Mutating an antibody Fv against a YtkA-like protein

The target is a YtkA-like domain-containing protein from Stappiaceae.

Target sequence: MTGNIAKAICFVAVTPFLSAAPAFADCGDETGLLIKGDTAVLHATPPPSALEVGEPFALTLEICEAAAGMEVIRLNARMPAHGHGMNYEPELSRLDDGRYLAEGMLLHMPGEWEFVVDVRSSDQSERLTAAVDLKP

Starting Fv, numbered sequentially along VH and along VL: VH: EVQLVQSGAEVKKPGSSVKVSCKASGYTFDEEMSHWVRQAPGQGLEWIGEIDPEYGATNYNQKFKDRATLTVDKSTSTAYMELSSLRSEDTAVYYCARTYYDEELKKARFIWGQGTLVTVSS VL: DIQMTQSPSSVSASVGDRVTITCKASQGLFDDVAWYQQKPGKSPKLLIYADGKLGSGVPSRFSDSGSGTDFTLTISSLQPEDFATYFCQQTDFLPYTFGGGTKVEIK

Modelled complex:
């Protein structure tokens, strides 16, 4: 029971297999932002820290493994305390690998923004949100 | 209770400028966005632009971007809208509005000034 | 810009009538539209927030419905104080845009 058996067996053989789970199943690496609803979760890149006021950007969205058959149908960013969205509607497209690309995003003012994503399957729909604080 | 009081009616010649003021009274100056909207006779409402008094950030309807200038004087709780190169079709009632954030609804709403008639005629 | 097409431009009605006003957006909206009432010589008054909640002091005879591109304001039983012009507004994208208005007149 002492250090020989427990140290050699427990740490080397077991731990690597647990880390072999698909990265996409995790849907939460630190390079992006989680956008959450009641049941669905998206991972969006780039992270909010890479965004600048008034600079156009694209947002890449990945559906976490929840809700098989769900599709992203639209995306917006809005300022709840200001009562408006962006100046332009982004162009949303689906990539060959199942991710989504929202092009033409532009956050024109500093302050509290909220990404809003609608997802839908044949049976259900859901609205997902995430707060984004945009520095001046 | 919050009130927005605008400057009085103005008569202007084509090619000139007008500056309309909007003073907030009561407890509400601070972080609220100021908006400007106009209504030409017999027509609907048209948004001109907004200004964030905290950062001075502005956003304009593209139609007015080259002629409208929004400013705020925080020390007097007064917002200003200046419209240059006036034409007869700029004859309208100009409204200021403040967005007021309702924490229970988690939504902003407009509180409107009384309007300022600007008449542009030769 | 998102264009808001409002109809009818006017309606003649009697006290107690049900009045329905429609507003159509040129593209699908994320949220409901906001609805305003404007009496002659007055500034607009908010009736319904973009998420369908009534404004402060607005009676329950006002309601809205719709999603996407088609929106409706209903006055279930018209009262004398409801004779006014009504506007819709989209708030999804700037610039804010408003419907052309519907004047509700005494029959």
């Amino acid at each position: 029971m002492t250090g020989n058996i427990a140290k050699a067996i427990c740490f080397v053989a077991v731990t690597p297999f647990l880390s072999a789970a698909p990265a996409f199943a995790d849907c939460g690496d630190e390079t992006g932002l989680l956008i959450k609803g009641d049941t669905a979760v998206l991972h969006a890149t780039p992270p909010p820290s890479a965004l600048e006021v008034g600079e156009p950007f694209a947002l890449t969205l990945e559906i976490c493994e929840a809700a098989a058959g769900m599709e992203v149908i639209r995306l917006n960013a809005r300022m709840p305390a200001h009562g408006h969205g962006m100046n332009y509607e982004p162009e949303l497209s689906r990539l060959d690998d199942g991710r989504y690309l929202a092009e033409g995003m532009l956050l024109h003012m500093p302050g509290e923004w909220e990404f809003v994503v609608d997802v839908r399957s044949s049976d259900q729909s859901e609205r997902l949100t995430a707060a984004v604080d945009l520095k001046p | 209770e919050v009130q927005l009081v605008q400057s009085g009616a103005e008569v202007k010649k084509p090619g000139s400028s007008v500056k309309v003021s909007c003073k907030a009274s009561g407890y509400t100056f601070d972080e609220e966005m100021s908006h400007w909207v106009r209504q030409a006779p017999g027509q609907g409402l048209e948004w001109i632009g907004e200004i964030d008094p905290e950062y001075g950030a502005t956003n304009y309807n593209q139609k007015f971007k080259d002629r409208a200038t929004l400013t705020v004087d925080k020390s007097t709780s007064t917002a200003y809208m200046e419209l240059s190169s006036l034409r007869s079709e700029d004859t309208a009632v100009y409204y200021c509005a403040r967005t007021y954030y309702d924490e229970e609804l988690k939504k902003a709403r407009f509180i409107w000034g009384q309007g300022t008639l600007v008449t542009v005629s030769s | 810009d998102i264009q808001m097409t409002q109809s009818p431009s006017s309606v003649s009605a009697s006290v107690g009538d049900r009045v329905t006003i429609t507003c159509k957006a040129s593209q699908g909206l994320f949220d409901d539209v906001a609805w305003y009432q404007q009496k002659p010589g007055k500034s607009p008054k908010l009736l319904i927030y973009a998420d369908g909640k009534l404004g402060s002091g607005v009676p329950s005879r006002f309601s809205d419905s719709g999603s996407g591109t088609d929106f409706t304001l209903t006055i279930s039983s018209l009262q004398p104080e409801d004779f006014a012009t009504y506007f819709c507004q989209q708030t999804d994208f700037l610039p804010y845009t408003f419907g052309g208005g519907t004047k509700v007149e005494i029959k």

Every structure and every effect on binding described here is computed rather than measured.

The first mutation is VL L94I, and its predicted consequence for complex formation is a loss. In CDR-L3, the leucine rests against target H84 and N87 while its backbone hydrogen-bonds to that of target M86. Isoleucine branches closer to the backbone and may disturb this pairing, though the mutant cannot be placed reliably on the target.

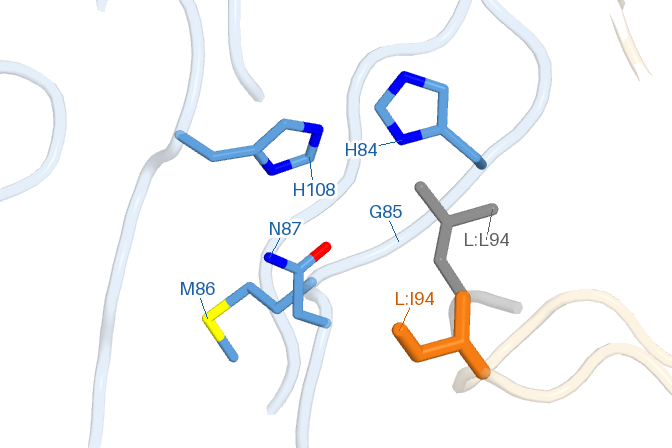
VL L94I near target H84, M86 and N87, with the old side chain gray, the new one orange and target residues blue. In every panel, a dashed line is a polar contact in that particular model; the description keeps to bonds found in a majority of the models.

Carrying VH Y101F, the modelled complex appears about as stable as the running best, still the starting design. The CDR-H3 tyrosine touches target A81, and phenylalanine touches target P80 as well. The hydroxyl seems dispensable beside these nonpolar residues, but removing it brings no clear benefit, so tyrosine stays.

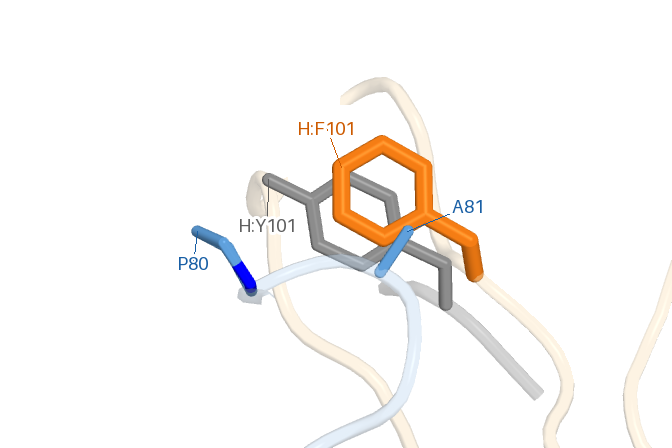
VH Y101F beside target P80 and A81.

For VH E50D + VH N59V + VH Y101E + VL F30I, predicted binding falls below the running best. In CDR-H2, VH E50 lies against target M109 and VH N59 hydrogen-bonds to target N87 and H108. In CDR-L1, VL F30 covers target R74, L75, N76, V116 and R127. Valine gives up side-chain hydrogen bonding and isoleucine gives up a broad ring, but the new pose is uncertain and no single mutation can be blamed.

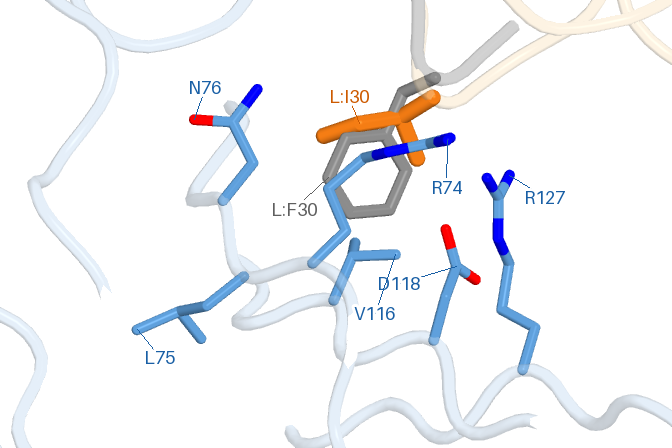
VL F30I with target R74, L75, N76 and R127.

VH D52T + VH T58N + VL D31N + VL F93L also brings a predicted loss, again without a dependable pose. The original VH residues have little contact with the target, whereas VL D31 forms salt bridges with target R78 and R127, and VL F93 sits against target N76, Y88, E89 and P90. Losing the charge or the ring is a plausible cause, though neither is tested alone.

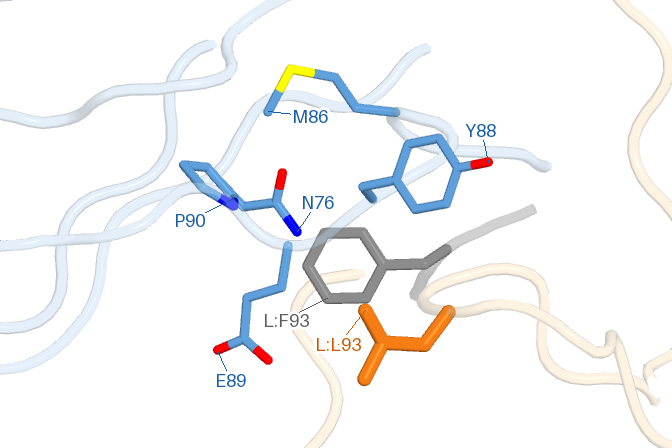
VL F93L with target N76, Y88, E89 and P90.

With VL F30N alone, the computed complex appears less stable than the running best. No trustworthy placement emerges for this mutant. A small polar amide probably cannot replace the phenyl ring spread over the target strands around L75 and V116.

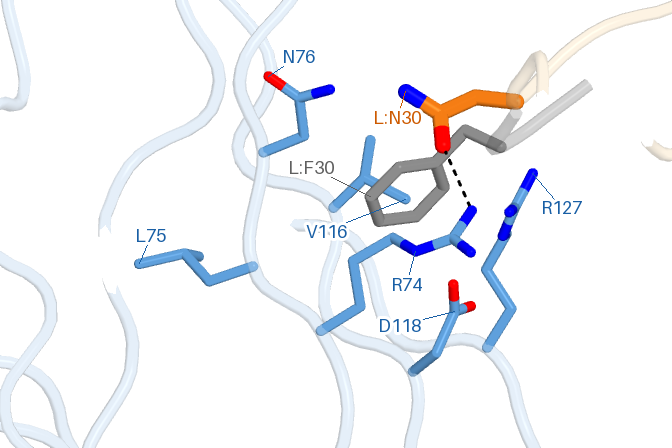
VL F30N with target R74, L75, N76, V116 and R127.

When binding is modelled for VH K106N, the result is a gain. The CDR-H3 lysine has no lasting target contact, while asparagine settles against target P80, and a backbone hydrogen bond appears between VL D92 and target G85. A shorter, neutral side chain may be easier to seat on this arginine-bearing face. This mutant becomes the running best.

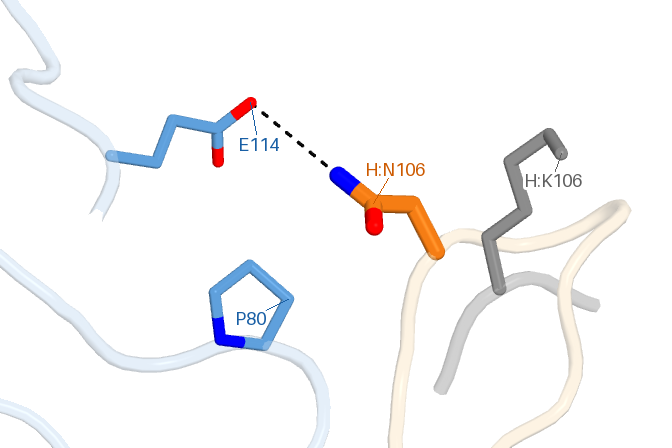
VH K106N near target P80 and E114.

Next comes VL T91S, with a further predicted gain, and it too is carried forward. Threonine and serine make the same backbone hydrogen bond from CDR-L3 to target G85, so the contacts do not explain the difference. Dropping a methyl group may simply give the loop room.

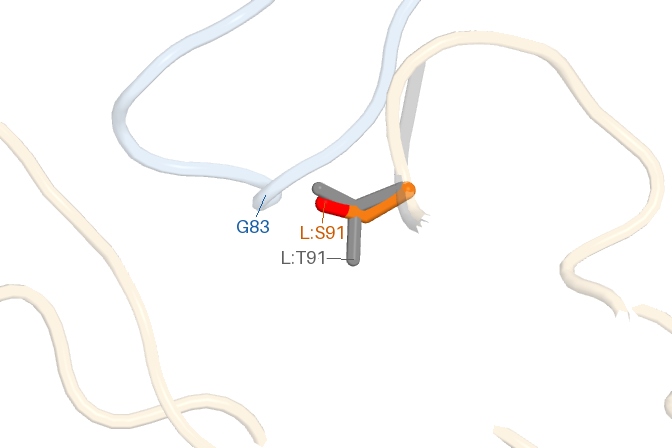
VL T91S near target G83.

Carrying VH M33A, the modelled complex appears less stable than the running best. The CDR-H1 methionine reaches target H82 and M109; alanine keeps the former and adds a backbone hydrogen bond to target A81. VH E50 and D52 now engage target H82, but VH A57 shifts from target M109 to P110, and VH N106 leaves target P80. In this setting the lost packing seems to outweigh the additions.

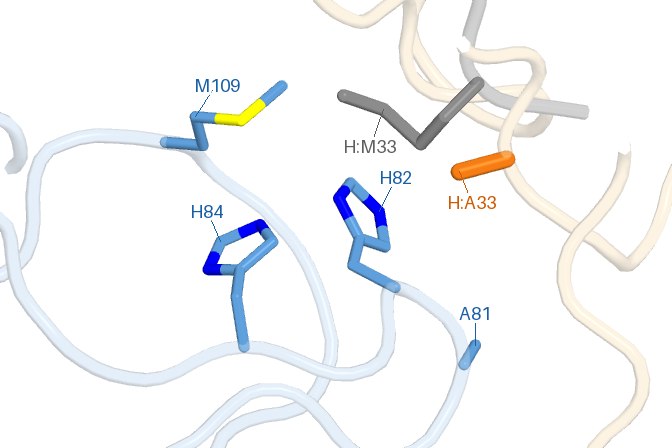
VH M33A with target A81, H82, H84 and M109.

For VH T58S + VH Y101M + VL F30Y + VL S91T, the result is a large loss of predicted binding, with no reliable pose. The set undoes the helpful serine, adds a hydroxyl to the closely packed VL F30 ring, replaces the tyrosine on target P80 and A81, and trims a residue that only grazes target M109. Their shares in the loss cannot be separated.

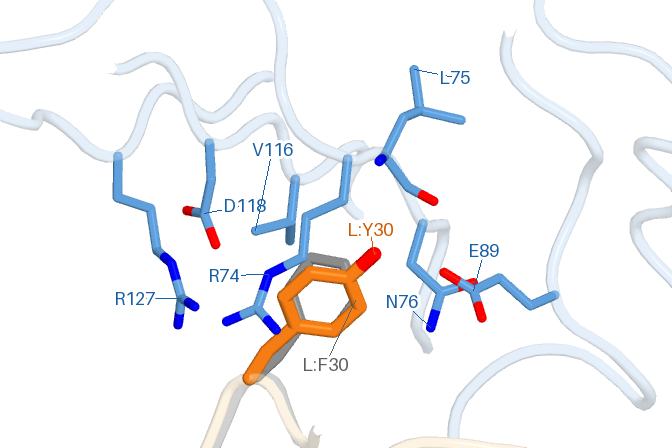
VL F30Y, laid onto the earlier design's pose, with target R74, N76, V116 and R127.

VL L29Q likewise has a large predicted cost for complex formation. This CDR-L1 leucine hydrogen-bonds to target R74 through its backbone, which glutamine could also do, so that contact does not explain the result. The mutant's placement is unresolved, but one inference is that the hydrophobic side chain holds the loop in shape.

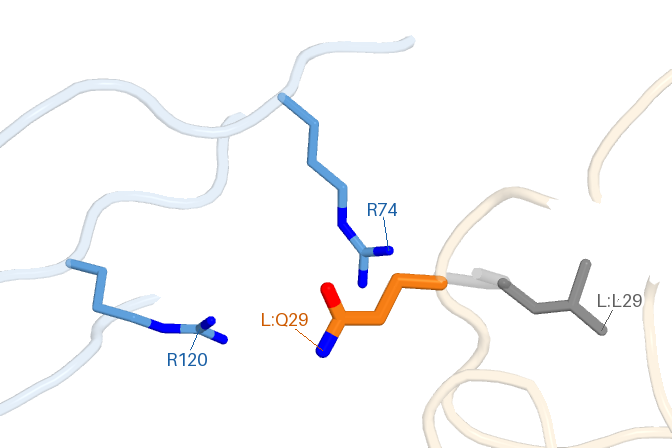
VL L29Q, laid onto the earlier design's pose, with target R74 and R120.

Carrying VH M33A + VH D52S + VH Y100Q + VH Y101L, the computed complex appears more stable, and this becomes the running best. VH A33 touches target H82, VH S52 brushes target H82 and M109, VH L101 rests on target P80, and VH position 100 still has no steady contact. VH H35 and E50 gain hydrogen bonds to target H82, while VH N59 loses its bond to target N87 and VL F30 its packing against target R127. Since VH M33A alone is unfavorable, its companions evidently matter, perhaps because smaller side chains together let the loops close around the target histidine.

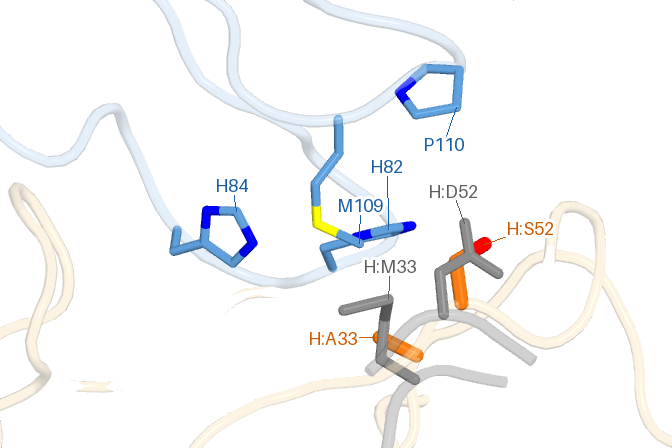
VH M33A + VH D52S with target H82, H84, M109 and P110.

Modelled binding for VL Y96L shows a large gain over the running best, and the mutation is kept. The CDR-L3 tyrosine hydrogen-bonds to the backbone of target H82 and G83 and presses on target G83 and H84, which leucine only skims. Lost contacts do not account for a gain; possibly the bulky ring crowds this stretch of target backbone.

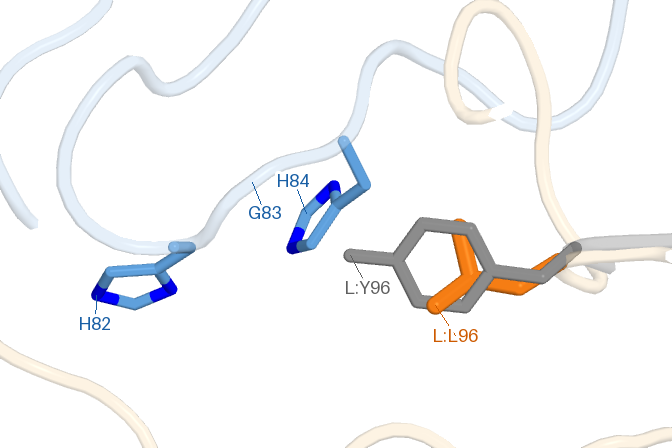
VL Y96L with target H82, G83 and H84.

The predicted consequence of VL F30K is a loss. Lysine forms a salt bridge with target E89, but gives up contact with target L75 and puts a positive charge beside target R74, which loses its hydrogen bond to VL L29. Repulsion may contribute, and together with the asparagine mutant this suggests that the site prefers a nonpolar ring.

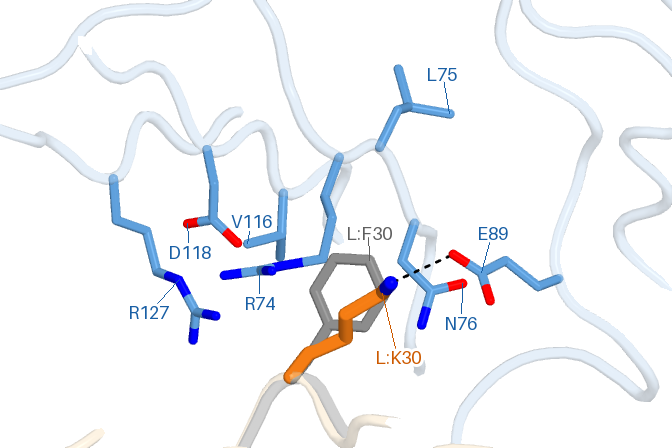
VL F30K with target R74, L75, N76 and E89.

With VL D32N, the modelled complex appears about as stable as the running best. The CDR-L1 aspartate has no persistent contact, and asparagine just reaches target R78. VL F30 loses its backbone bond to target R127 and VL F93 its contact with target N76, apparently at little cost. Aspartate stays.

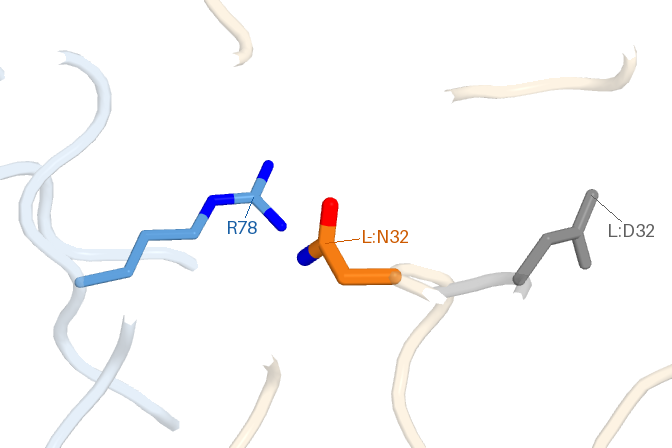
VL D32N near target R78, with the old binder laid onto the new pose.

For VH E31N, computed binding is at parity with the running best. Asparagine removes a negative charge near target E112 and preserves the CDR-H1 backbone hydrogen bond to target H82. The repulsion is presumably weak, and the mutation is not adopted.

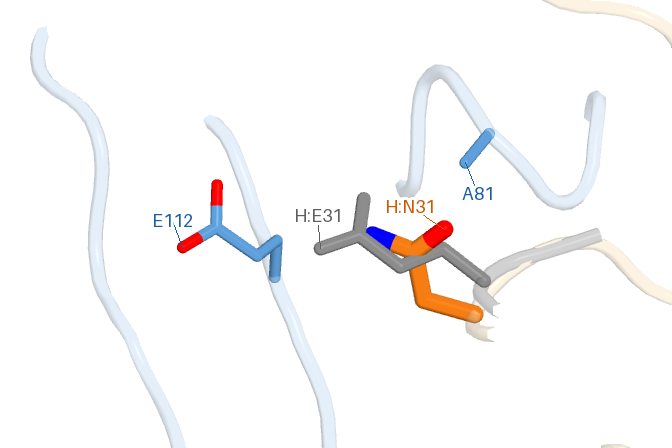
VH E31N near target A81 and E112.

VH A57T makes no clear predicted difference to complex formation. Both residues lean on target P110 from CDR-H2, and threonine's extra bulk and hydroxyl find no new target partner. Alanine is retained.

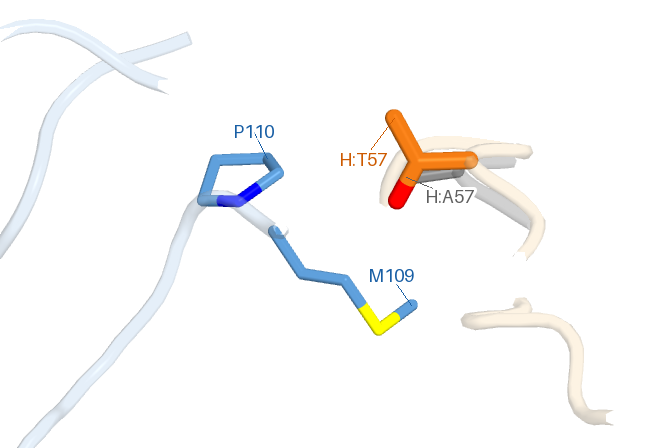
VH A57T with target M109 and P110.

The best design overall carries VH M33A + VH D52S + VH Y100Q + VH Y101L + VH K106N + VL T91S + VL Y96L. It is predicted to bind far better than the start, and its interface is modelled with confidence.

Final Fv: VH: EVQLVQSGAEVKKPGSSVKVSCKASGYTFDEEASHWVRQAPGQGLEWIGEISPEYGATNYNQKFKDRATLTVDKSTSTAYMELSSLRSEDTAVYYCARTQLDEELNKARFIWGQGTLVTVSS VL: DIQMTQSPSSVSASVGDRVTITCKASQGLFDDVAWYQQKPGKSPKLLIYADGKLGSGVPSRFSDSGSGTDFTLTISSLQPEDFATYFCQQSDFLPLTFGGGTKVEIK

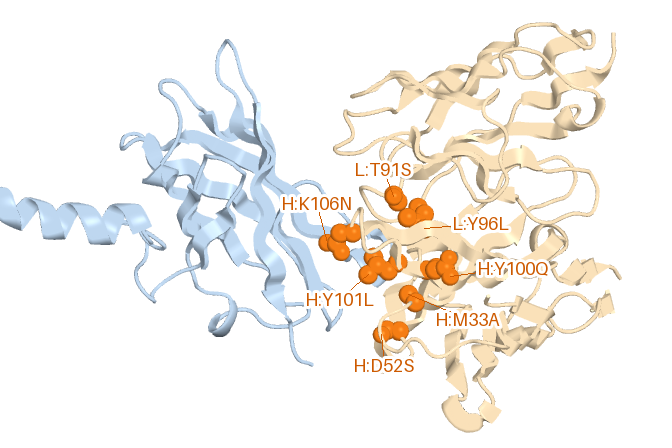
The final complex, with the target pale blue, the binder pale orange and side chains that differ from the start as orange spheres.

Against the target's arginine-rich strands, the predictions favor a CDR-L1 with leucine at VL 29, phenylalanine at VL 30 over target R74 to N76, and probably an acid at VL 31 for target R78 and R127. In CDR-L3 they favor serine at VL 91 and leucine at VL 94, whose backbones pair with target G85 and M86, and leucine over tyrosine at VL 96. The VL F93 ring covers target Y88 and its neighbors, although its contribution is never isolated.

In VH, the favored arrangement surrounds target H82 with a small A33, packing from T99 and hydrogen bonds from H35 and E50. VH N59 offers an amide to target H108, VH Y55 and A57 cover target P110, and VH L101 and a neutral N106 meet target P80. The predictions argue against polar or positive replacements at VL 29 and 30, isoleucine at VL 94, and shrinking VH M33 without accompanying changes in the VH loops.